# Interface mutations in a minibinder against Saprospira RimM

## The starting design and its binding site

The starting design is a helical minibinder of 63 residues that lies across a patch of strands and loops on the ribosome maturation factor RimM from Saprospira.

Target sequence: MSAGFVELGKTLKPHHIKGALKAQLEEGYVPSLEAAAAVFIEHQGQKIPFFLEELESGKTWIIKLEGIDDRDQAEQWSRKTLYLREKDLLEGAAPISGLAFDFLIGFHLLDEELGDLGEIIDLIELPQQEMAVLNIEEKEVLVPLHEDLIVEILEAQKQIIMQLPEGLLDL

Starting design: SLRGMSPHQLFGIFMDYDEAELEAAVRALSPFFSPAELAELRRLHRKFRRHERARARAQGLGR

Co-folded model of the target and the binder:
């Protein structure tokens, strides 16, 4: 069984002259990064492993990887996607961004009474509520993804079954 | 062909190999890479396998 990967973030530009890189990282995965056997940078379709040497927090993270040791080397690895193996995630690790339902884009939303309402085309994160976006008869409809409204998620069938409040679709 | 790959790129290809498999790969690669490059591949692989064992033990995976 092959290990999957999750996106950790992206490298940005070099930081100073000793090979460190500015990076944008998913904060929910940072403890997993610090415990991981390796971090991976995508290059030409390959995920290339490196060992973490140092990590400095801030508005922009600074990451130092073993083997990237000067500014020219750092430039070669700038603006690349970073990954962790799923098996290296600590229990409970999740993105802080709060869109736990991103995988639902492309799923069909089925209401128990109204049937198939169509494809979820986007998600909108509001401060206290994720919203699925659907187009129904050329009208944009927002459906709250409350746990209490979700009956079942059928991942293999790409379907989510919900029990929506009366009048929601009238909006 | 693996020609032109850095030690880190080779490490990515062989990271799940055990030590015997890696040594066989290094022997096959020896005409195409410098001894220094192959030594670095071995070092990266050994460090990764060591980290892998430590991570697995800490997470209670047992193997």
């Amino acid at each position: 069984m092959s290990a999957g990967f999750v996106e950790l973030g992206k490298t940005l530009k070099p930081h100073h002259i000793k090979g460190a890189l500015k990076a944008q990282l998913e904060e929910g995965y940072v403890p997993s990064l610090e415990a991981a056997a390796a971090v991976f940078i995508e290059h030409q379709g390959q995920k290339i492993p490196f060992f973490l040497e140092e990590l400095e927090s801030g508005k922009t993270w600074i990451i130092k990887l073993e083997g990237i040791d000067d500014r020219d080397q750092a430039e070669q690895w700038s603006r690349k996607t970073l990954y962790l193996r799923e098996k290296d995630l600590l229990e409970g690790a999740a993105p802080i961004s709060g869109l736990a339902f991103d995988f639902l884009i492309g799923f069909h939303l089925l209401d128990e009474e109204l049937g198939d309402l169509g494809e979820i085309i986007d998600l909108i994160e509001l401060p206290q509520q994720e919203m699925a976006v659907l187009n129904i008869e050329e009208k944009e409809v927002l459906v709250p993804l409350h746990e209490d409204l979700i009956v079942e998620i059928l991942e293999a069938q790409k379907q989510i079954i919900m029990q929506l409040p009366e009048g929601l679709l009238d909006l | 062909s693996l020609r032109g790959m850095s030690p880190h790129q080779l490490f990515g290809i062989f990271m799940d190999y055990d030590e015997a498999e890696l040594e066989a790969a290094v022997r096959a690669l020896s005409p195409f890479f410098s001894p220094a490059e192959l030594a670095e591949l071995r070092r990266l692989h050994r460090k990764f396998r060591r980290h892998e064992r430590a991570r697995a033990r800490a997470q209670g995976l047992g193997r």

Helix 1 and the following loop present binder His8, Gln9, Phe11 and Met15 to a largely nonpolar surface formed by target Phe40, Gln46, Ile48, Pro49, Phe50 and Phe51. On helix 3, binder Leu44, Lys47, Phe48 and His51 surround target Phe51, with the latter two also reaching target Ala37. Charges flank this center: binder Arg43 and Lys47 pair with target Glu66, while binder Glu52 and Arg55 face target Arg85, Lys87 and Asp88.

All structures are predictions, and every change in binding is computed from them rather than measured. Each variant is built on and compared with the working design, the best one so far, and mutations always refer to the binder.

## Helix 3 and the edges of the site

Q9M+E52K is expected to reduce affinity sharply. In the starting design, binder Gln9 makes a backbone hydrogen bond with target Gln46 and rests on Ile48, while binder Glu52 forms salt bridges with target Arg85 and Lys87. The variant cannot be placed reliably. Repulsion between the new lysine and those basic residues is a plausible cause, though losing the glutamine may also matter.

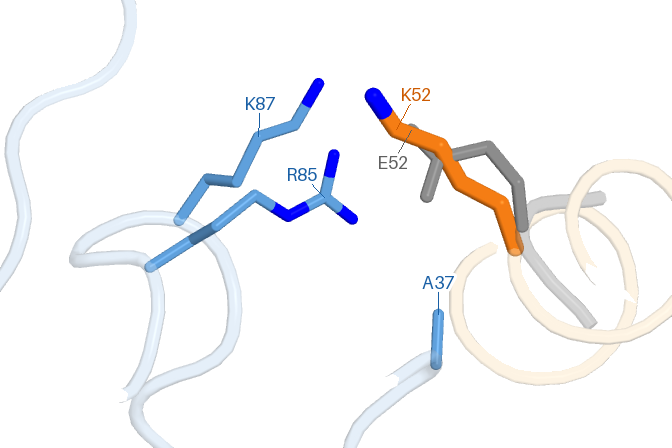
E52K, laid onto the earlier design's pose, with the old side chain in gray, the new one in orange and target Ala37, Arg85 and Lys87 in blue. Each close-up shows one of several predicted models, with close polar atoms joined by dashes; the text goes by what most predictions agree on, which may be fewer bonds.

For F11I+R55E, a large reduction in affinity is also predicted, and the binding mode is uncertain. Binder Phe11 had covered target Pro49 and Phe51, and binder Arg55 had paired with target Asp88. Glutamate would bring a like charge to that aspartate, and branched isoleucine may fit poorly where the ring lay.

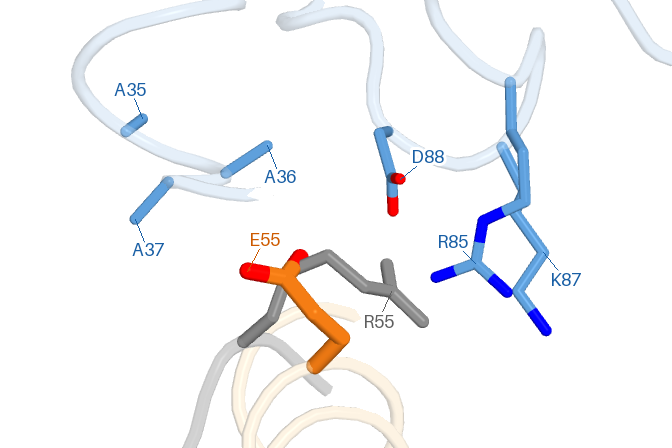
R55E beside target Ala35 to Ala37, Arg85, Lys87 and Asp88.

F48Y+E52D is expected to enhance affinity. Binder Tyr48 keeps the ring contacts with target Ala37, Ala38 and Phe51 and adds a hydrogen bond to Arg85. The shorter binder Asp52 still pairs with target Lys87 but releases Arg85, which now meets binder Met15 and forms a salt bridge with binder Asp16. The benefit may lie in better surroundings for this arginine, although neither mutation can be credited alone. Both enter the working design.

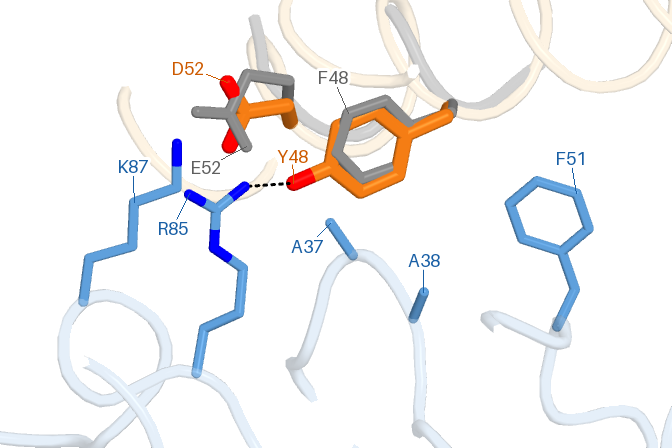
F48Y+E52D with target Ala37, Ala38, Phe51, Arg85 and Lys87.

With K47I+Y48H, predicted affinity falls steeply, and no dependable complex emerges. Isoleucine cannot reproduce the salt bridge from binder Lys47 to target Glu66. Histidine is smaller and more polar than binder Tyr48, so it probably covers target Ala37, Ala38 and Phe51 less well.

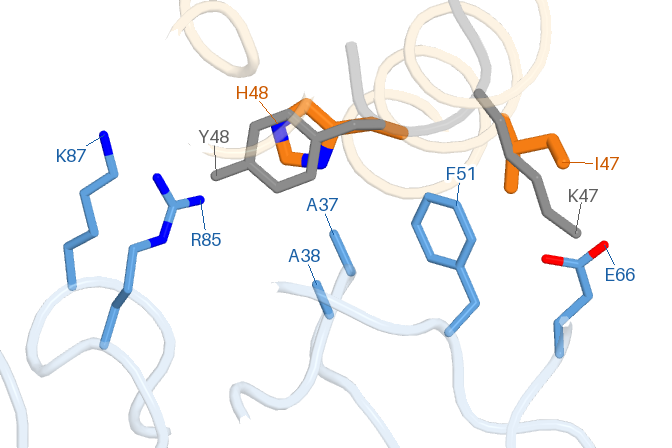
K47I+Y48H near target Ala37, Ala38, Phe51, Glu66 and Arg85.

H8D+Q59E is expected to reduce affinity greatly. Binder His8 had rested against target Phe50, whereas aspartate only grazes target Ile48 and Pro49. Binder Leu44 also loses its contact with target Phe51. Binder position 59 is peripheral both before and after, which makes the exchange of a ring for a short acid at position 8 the likelier cause.

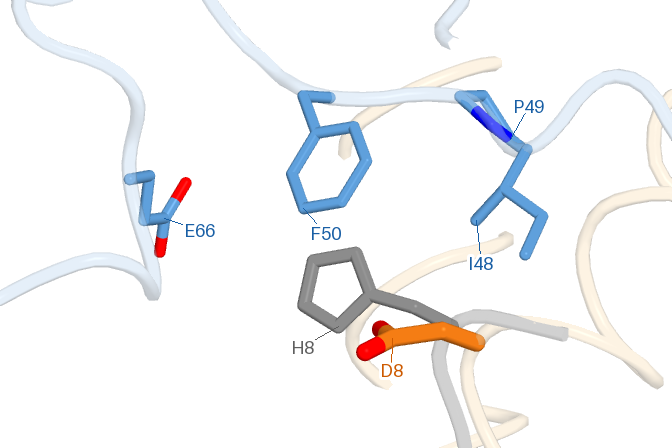
H8D with target Ile48, Pro49, Phe50 and Glu66.

## Around target Phe51 and the Ala35 to Ala38 loop

Y48W+H51R brings a large predicted loss of affinity. Binder Trp48 stays on target Ala38 and Phe51 but gives up Ala37 and the hydrogen bond to Arg85. Binder Arg51 merely brushes target Phe51, without the histidine's bond to the backbone of target Ala37, and binder Asp52 parts from target Lys87. The bulky indole may keep this stretch of helix from seating properly.

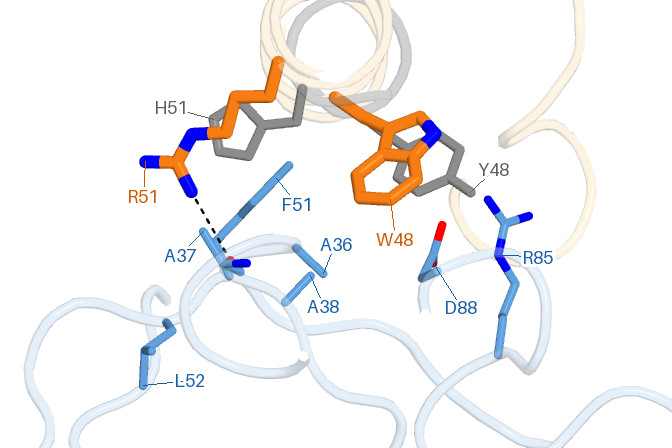
Y48W+H51R against target Ala36 to Ala38, Phe51 and Arg85.

M15L+R55Q is expected to leave affinity about unchanged. Binder Leu15 retains target Phe40 and Arg85 and adds Pro49. Binder Gln55 lacks the arginine's salt bridge to target Asp88, and binder His51 loses its bond to target Ala37 and its contact with Phe51. Either these losses cost little or the leucine offsets them. The variant is not carried forward.

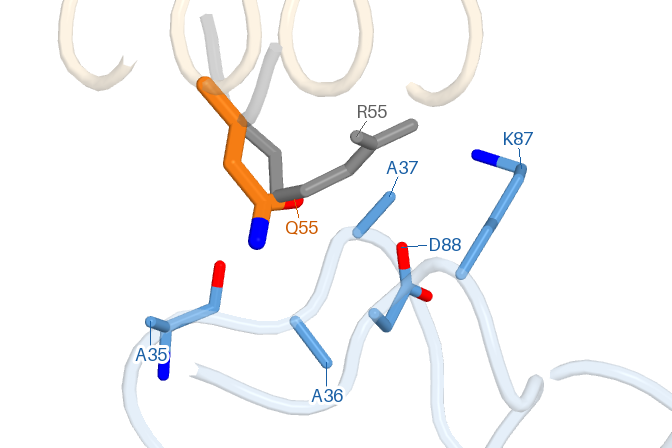
R55Q near target Ala35 to Ala37, Lys87 and Asp88.

H8M+L44F is predicted to reduce affinity substantially. Binder Met8 lies on target Pro49 instead of Phe50, while binder Phe44 touches target Phe51 as the leucine did. Binder His51 loses target Phe51 and its bond to Ala37, suggesting that the larger ring disturbs helix 3. A new salt bridge from binder Asp16 to target Lys87 apparently does not compensate.

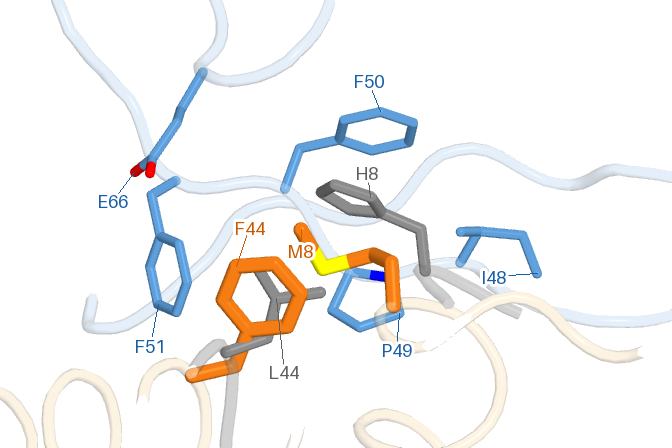
H8M+L44F with target Ile48 to Phe51 and Glu66.

F11L+H51R is predicted to enhance affinity. Binder Arg51 preserves the contacts with target Ala37 and Phe51 and hydrogen bonds to the backbone of Ala36 as well as Ala37. A long side chain rich in donors suits an alanine loop, whose only polar groups are in its backbone. Binder Leu11 keeps target Pro49 but leaves Phe51, while binder His8 gains a hydrogen bond to the target Pro49 backbone and binder Gln9 gains one to target Gln46.

The same arginine hardly engaged the target alongside binder Trp48, so its value seems to depend on its neighbors. Both mutations join the working design, which now carries F11L+F48Y+H51R+E52D.

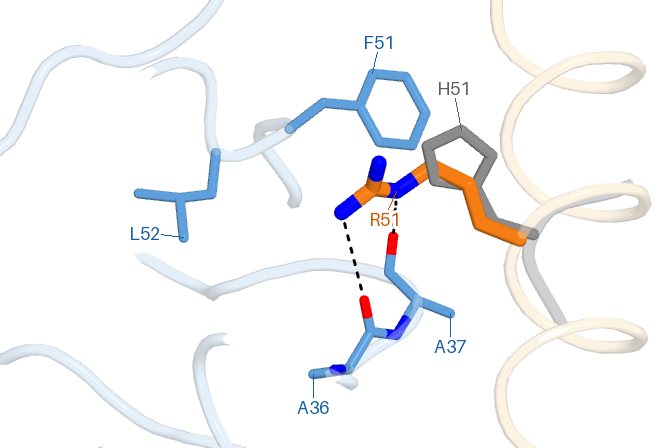
H51R with target Ala36, Ala37, Phe51 and Leu52.

A large drop in affinity is not something the size of a side chain alone can forecast, nor is a gain, because polar partners matter too.

Q9L+R55W is expected to reduce affinity strongly. Binder Leu9 still touches target Ile48 but loses the hydrogen bonding to Gln46. Binder Trp55 spreads over target Ala35, Lys87, Asp88 and Leu89 at the cost of a salt bridge, and binder Met15 and Asp16 separate from target Arg85. The broader contact appears not to repay these losses.

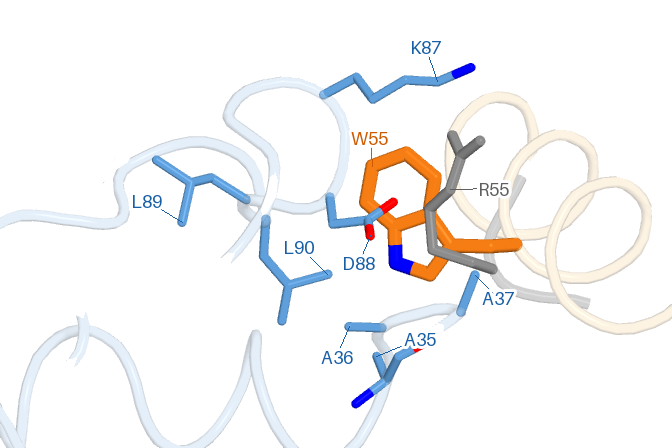
R55W among target Ala35 to Ala37 and Lys87 to Leu90.

L11M+L44F lowers predicted affinity, though less severely. Binder Met11 reaches target Phe51 in addition to Pro49, and binder Phe44 maintains the leucine's contact with target Phe51. The contacts do not explain the loss, although crowding around that ring is possible.

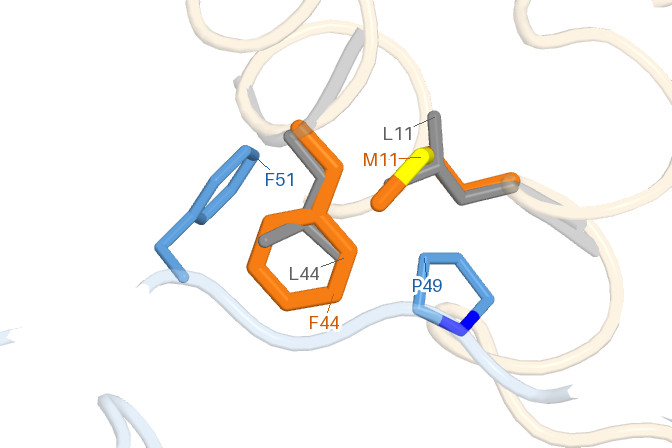
L11M+L44F beside target Pro49 and Phe51.

For D52N+R55A, no appreciable change in affinity is expected. Binder Asn52 replaces the salt bridge to target Lys87 with a hydrogen bond and touches Ala37, while binder Ala55 withdraws almost entirely from the interface. Removing both charges also relieves repulsion from the adjacent target Lys87 and Asp88, which may balance the lost attraction. The working design stays as it is.

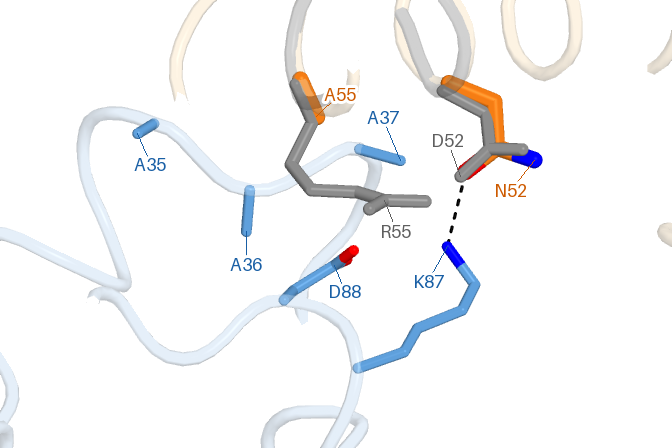
D52N+R55A near target Ala35 to Ala37, Lys87 and Asp88.

## The target strand from Gln46 to Phe50 and neighboring loops

H8Y+D52E is likewise predicted to be roughly neutral for affinity. Binder Tyr8 keeps target Phe50 and reaches Gly67 but loses the hydrogen bond to the Pro49 backbone. Binder Glu52 pairs with target Lys87 just as aspartate does. Another ring thus seems acceptable at binder position 8, and either acid at 52, but neither mutation is kept.

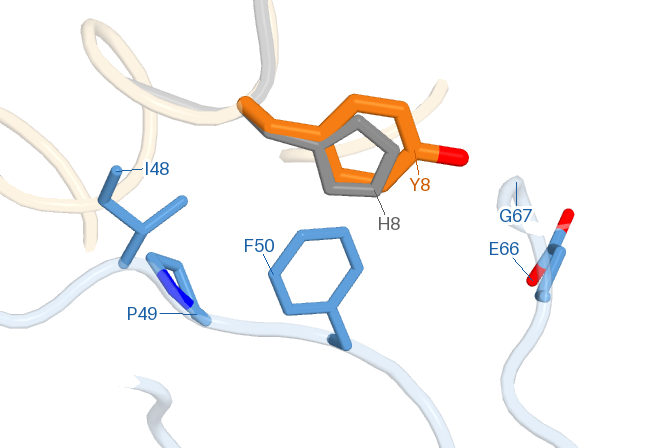
H8Y with target Ile48 to Phe50, Glu66 and Gly67.

K47R+Y48V is expected to cause a major reduction in affinity, and its position on the target is unresolved. Arginine could in principle preserve the pairing of binder Lys47 with target Glu66. Suspicion therefore falls on valine, which has neither the tyrosine's reach across target Ala37, Ala38 and Phe51 nor a hydroxyl for Arg85.

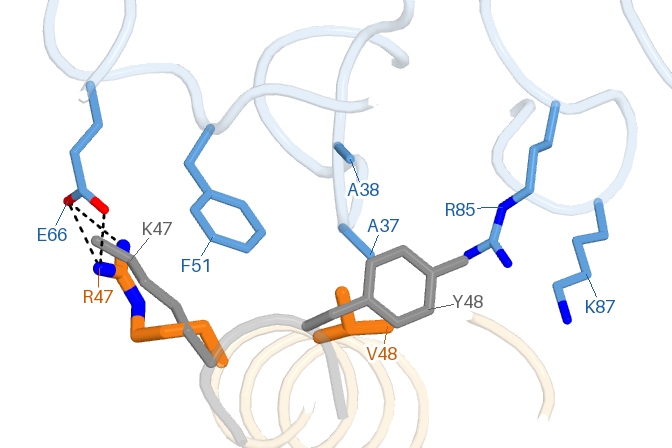
K47R+Y48V near target Ala37, Ala38, Phe51, Glu66 and Arg85.

With Q9T+G12W, expected affinity is far lower, and no trustworthy arrangement is found. Binder Gly12 lies at the fringe of contact with target Gln46, Lys47 and Pro49, where tryptophan may have no room. Threonine is probably too short to reproduce the interactions of binder Gln9 with target Gln46 and Ile48.

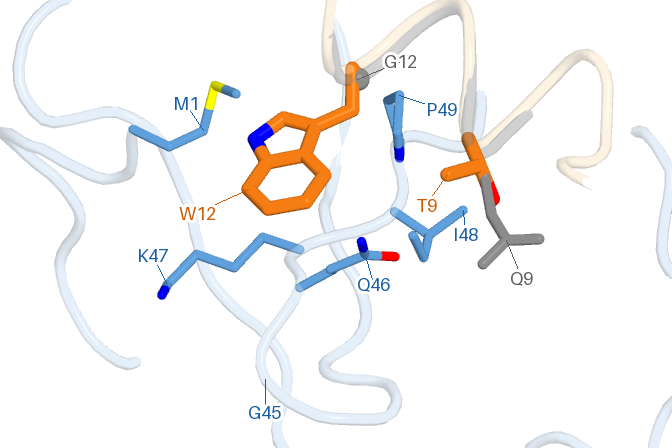
Q9T+G12W beside target Gly45 to Pro49.

H8Y+L44D is predicted to reduce affinity severely. Binder Tyr8 holds target Phe50 and bonds to the backbone of Glu66 instead of Pro49. Binder Asp44 puts a carboxylate against target Phe51, and binder Arg43 loses its salt bridge to target Glu66. Because H8Y was tolerated earlier, placing a charge in the leucine's nonpolar site is the probable cause.

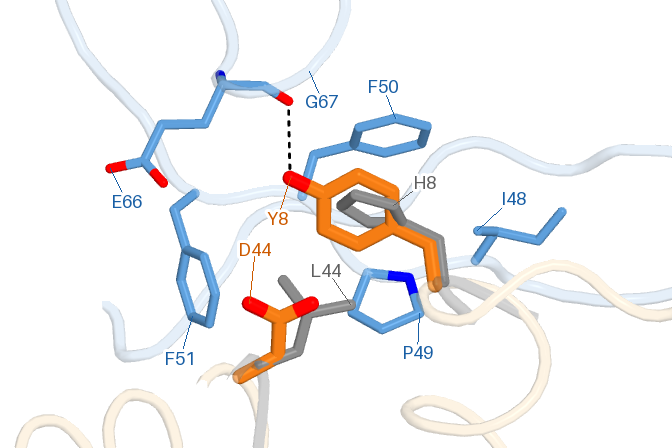
H8Y+L44D with target Ile48 to Phe51, Glu66 and Gly67.

Y48A+R51K leads to much weaker modelled binding. Binder Ala48 retains only target Phe51, giving up Ala37, Ala38 and Arg85. Binder Lys51 still lies on target Ala37 and Phe51 but no longer bonds to the loop backbone, and binder Asp52 switches from target Lys87 to Arg85. The missing ring and the missing hydrogen bonds may both contribute.

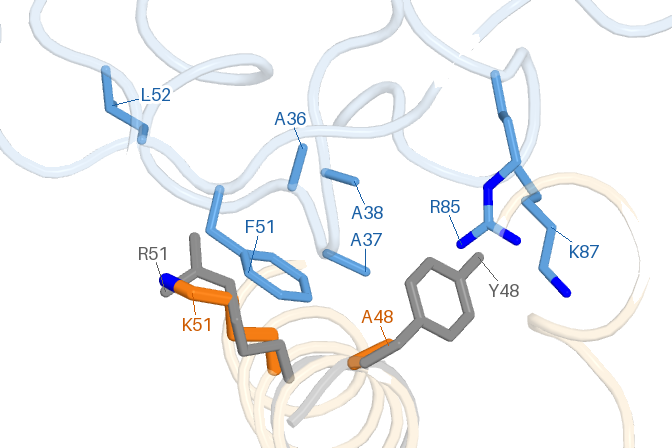
Y48A+R51K against target Ala36 to Ala38, Phe51, Arg85 and Lys87.

Q9I+R55L is expected to reduce affinity by a wide margin. Binder Ile9 keeps target Ile48 but abandons Gln46, binder Leu55 touches target Asp88 without pairing with its charge, and binder Met15 and Asp16 again lose target Arg85. Since variants with glutamine or alanine at binder position 55 were tolerated, the loss of binder Gln9 is the stronger suspect.

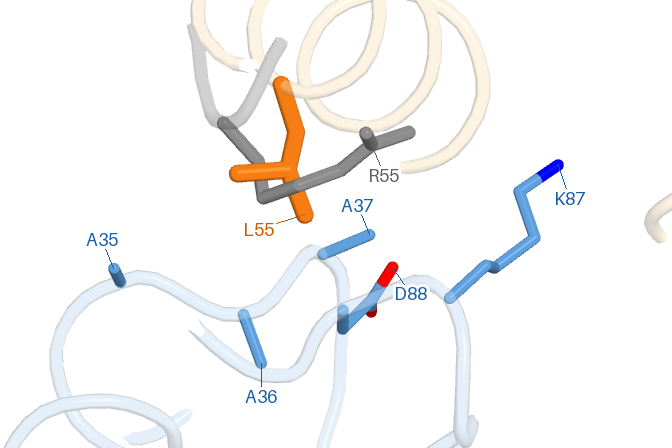
R55L near target Ala35 to Ala37, Lys87 and Asp88.

For Q9N+L11D, the prediction is a steep decline in affinity, with no reliable binding geometry. Asparagine keeps the amide of binder Gln9 but may fall short of target Gln46. Aspartate replaces the leucine that covered target Pro49 with a charge that would be costly to bury.

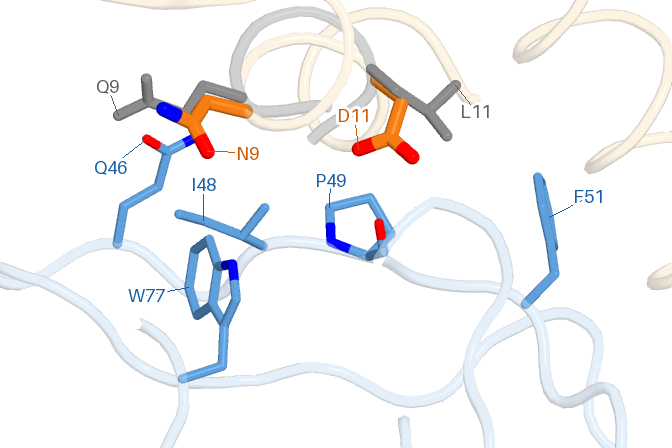
Q9N+L11D, laid onto the earlier design's pose, with target Gln46, Ile48, Pro49, Phe51 and Trp77.

## The whole interface

The best design overall carries F11L+F48Y+H51R+E52D. Its interface is predicted with confidence, and its affinity is expected to be greatly enhanced over that of the starting design.

Final design: SLRGMSPHQLLGIFMDYDEAELEAAVRALSPFFSPAELAELRRLHRKYRRRDRARARAQGLGR

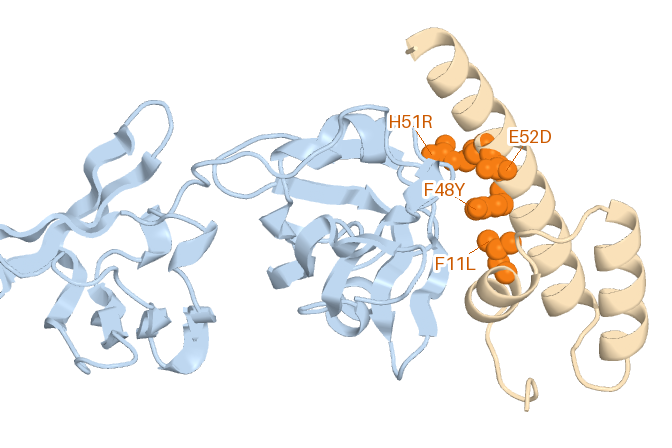
The final complex, with the target in pale blue, the binder in pale orange and the side chains of F11L+F48Y+H51R+E52D as orange spheres.

The predictions favor a binder that covers target Pro49, Phe50 and Phe51 closely and forms hydrogen bonds around them. On helix 3, they favor binder Tyr48, spanning target Ala37, Ala38 and Phe51 while bonding to Arg85, together with binder Arg51 on the alanine loop backbone and binder Leu44 on target Phe51. On helix 1, they favor histidine or tyrosine at position 8 for target Phe50, glutamine at 9 for target Gln46, and leucine at 11 for target Pro49.

At the rim, the favored design has basic residues at binder positions 43 and 47 facing target Glu66, a nonpolar residue at 15 on target Phe40, and aspartate at 16 beside target Arg85 and Lys87. Binder positions 52 and 55 appear more forgiving and can be neutralized together.

The predictions disfavor variants that reverse the charge at binder position 52 or 55, put acids at 8, 11 or 44, replace Gln9, add bulk at 12 or 44, or make residue 48 distinctly smaller or larger than tyrosine. Because the mutations all came in pairs, these preferences for individual positions remain inferences.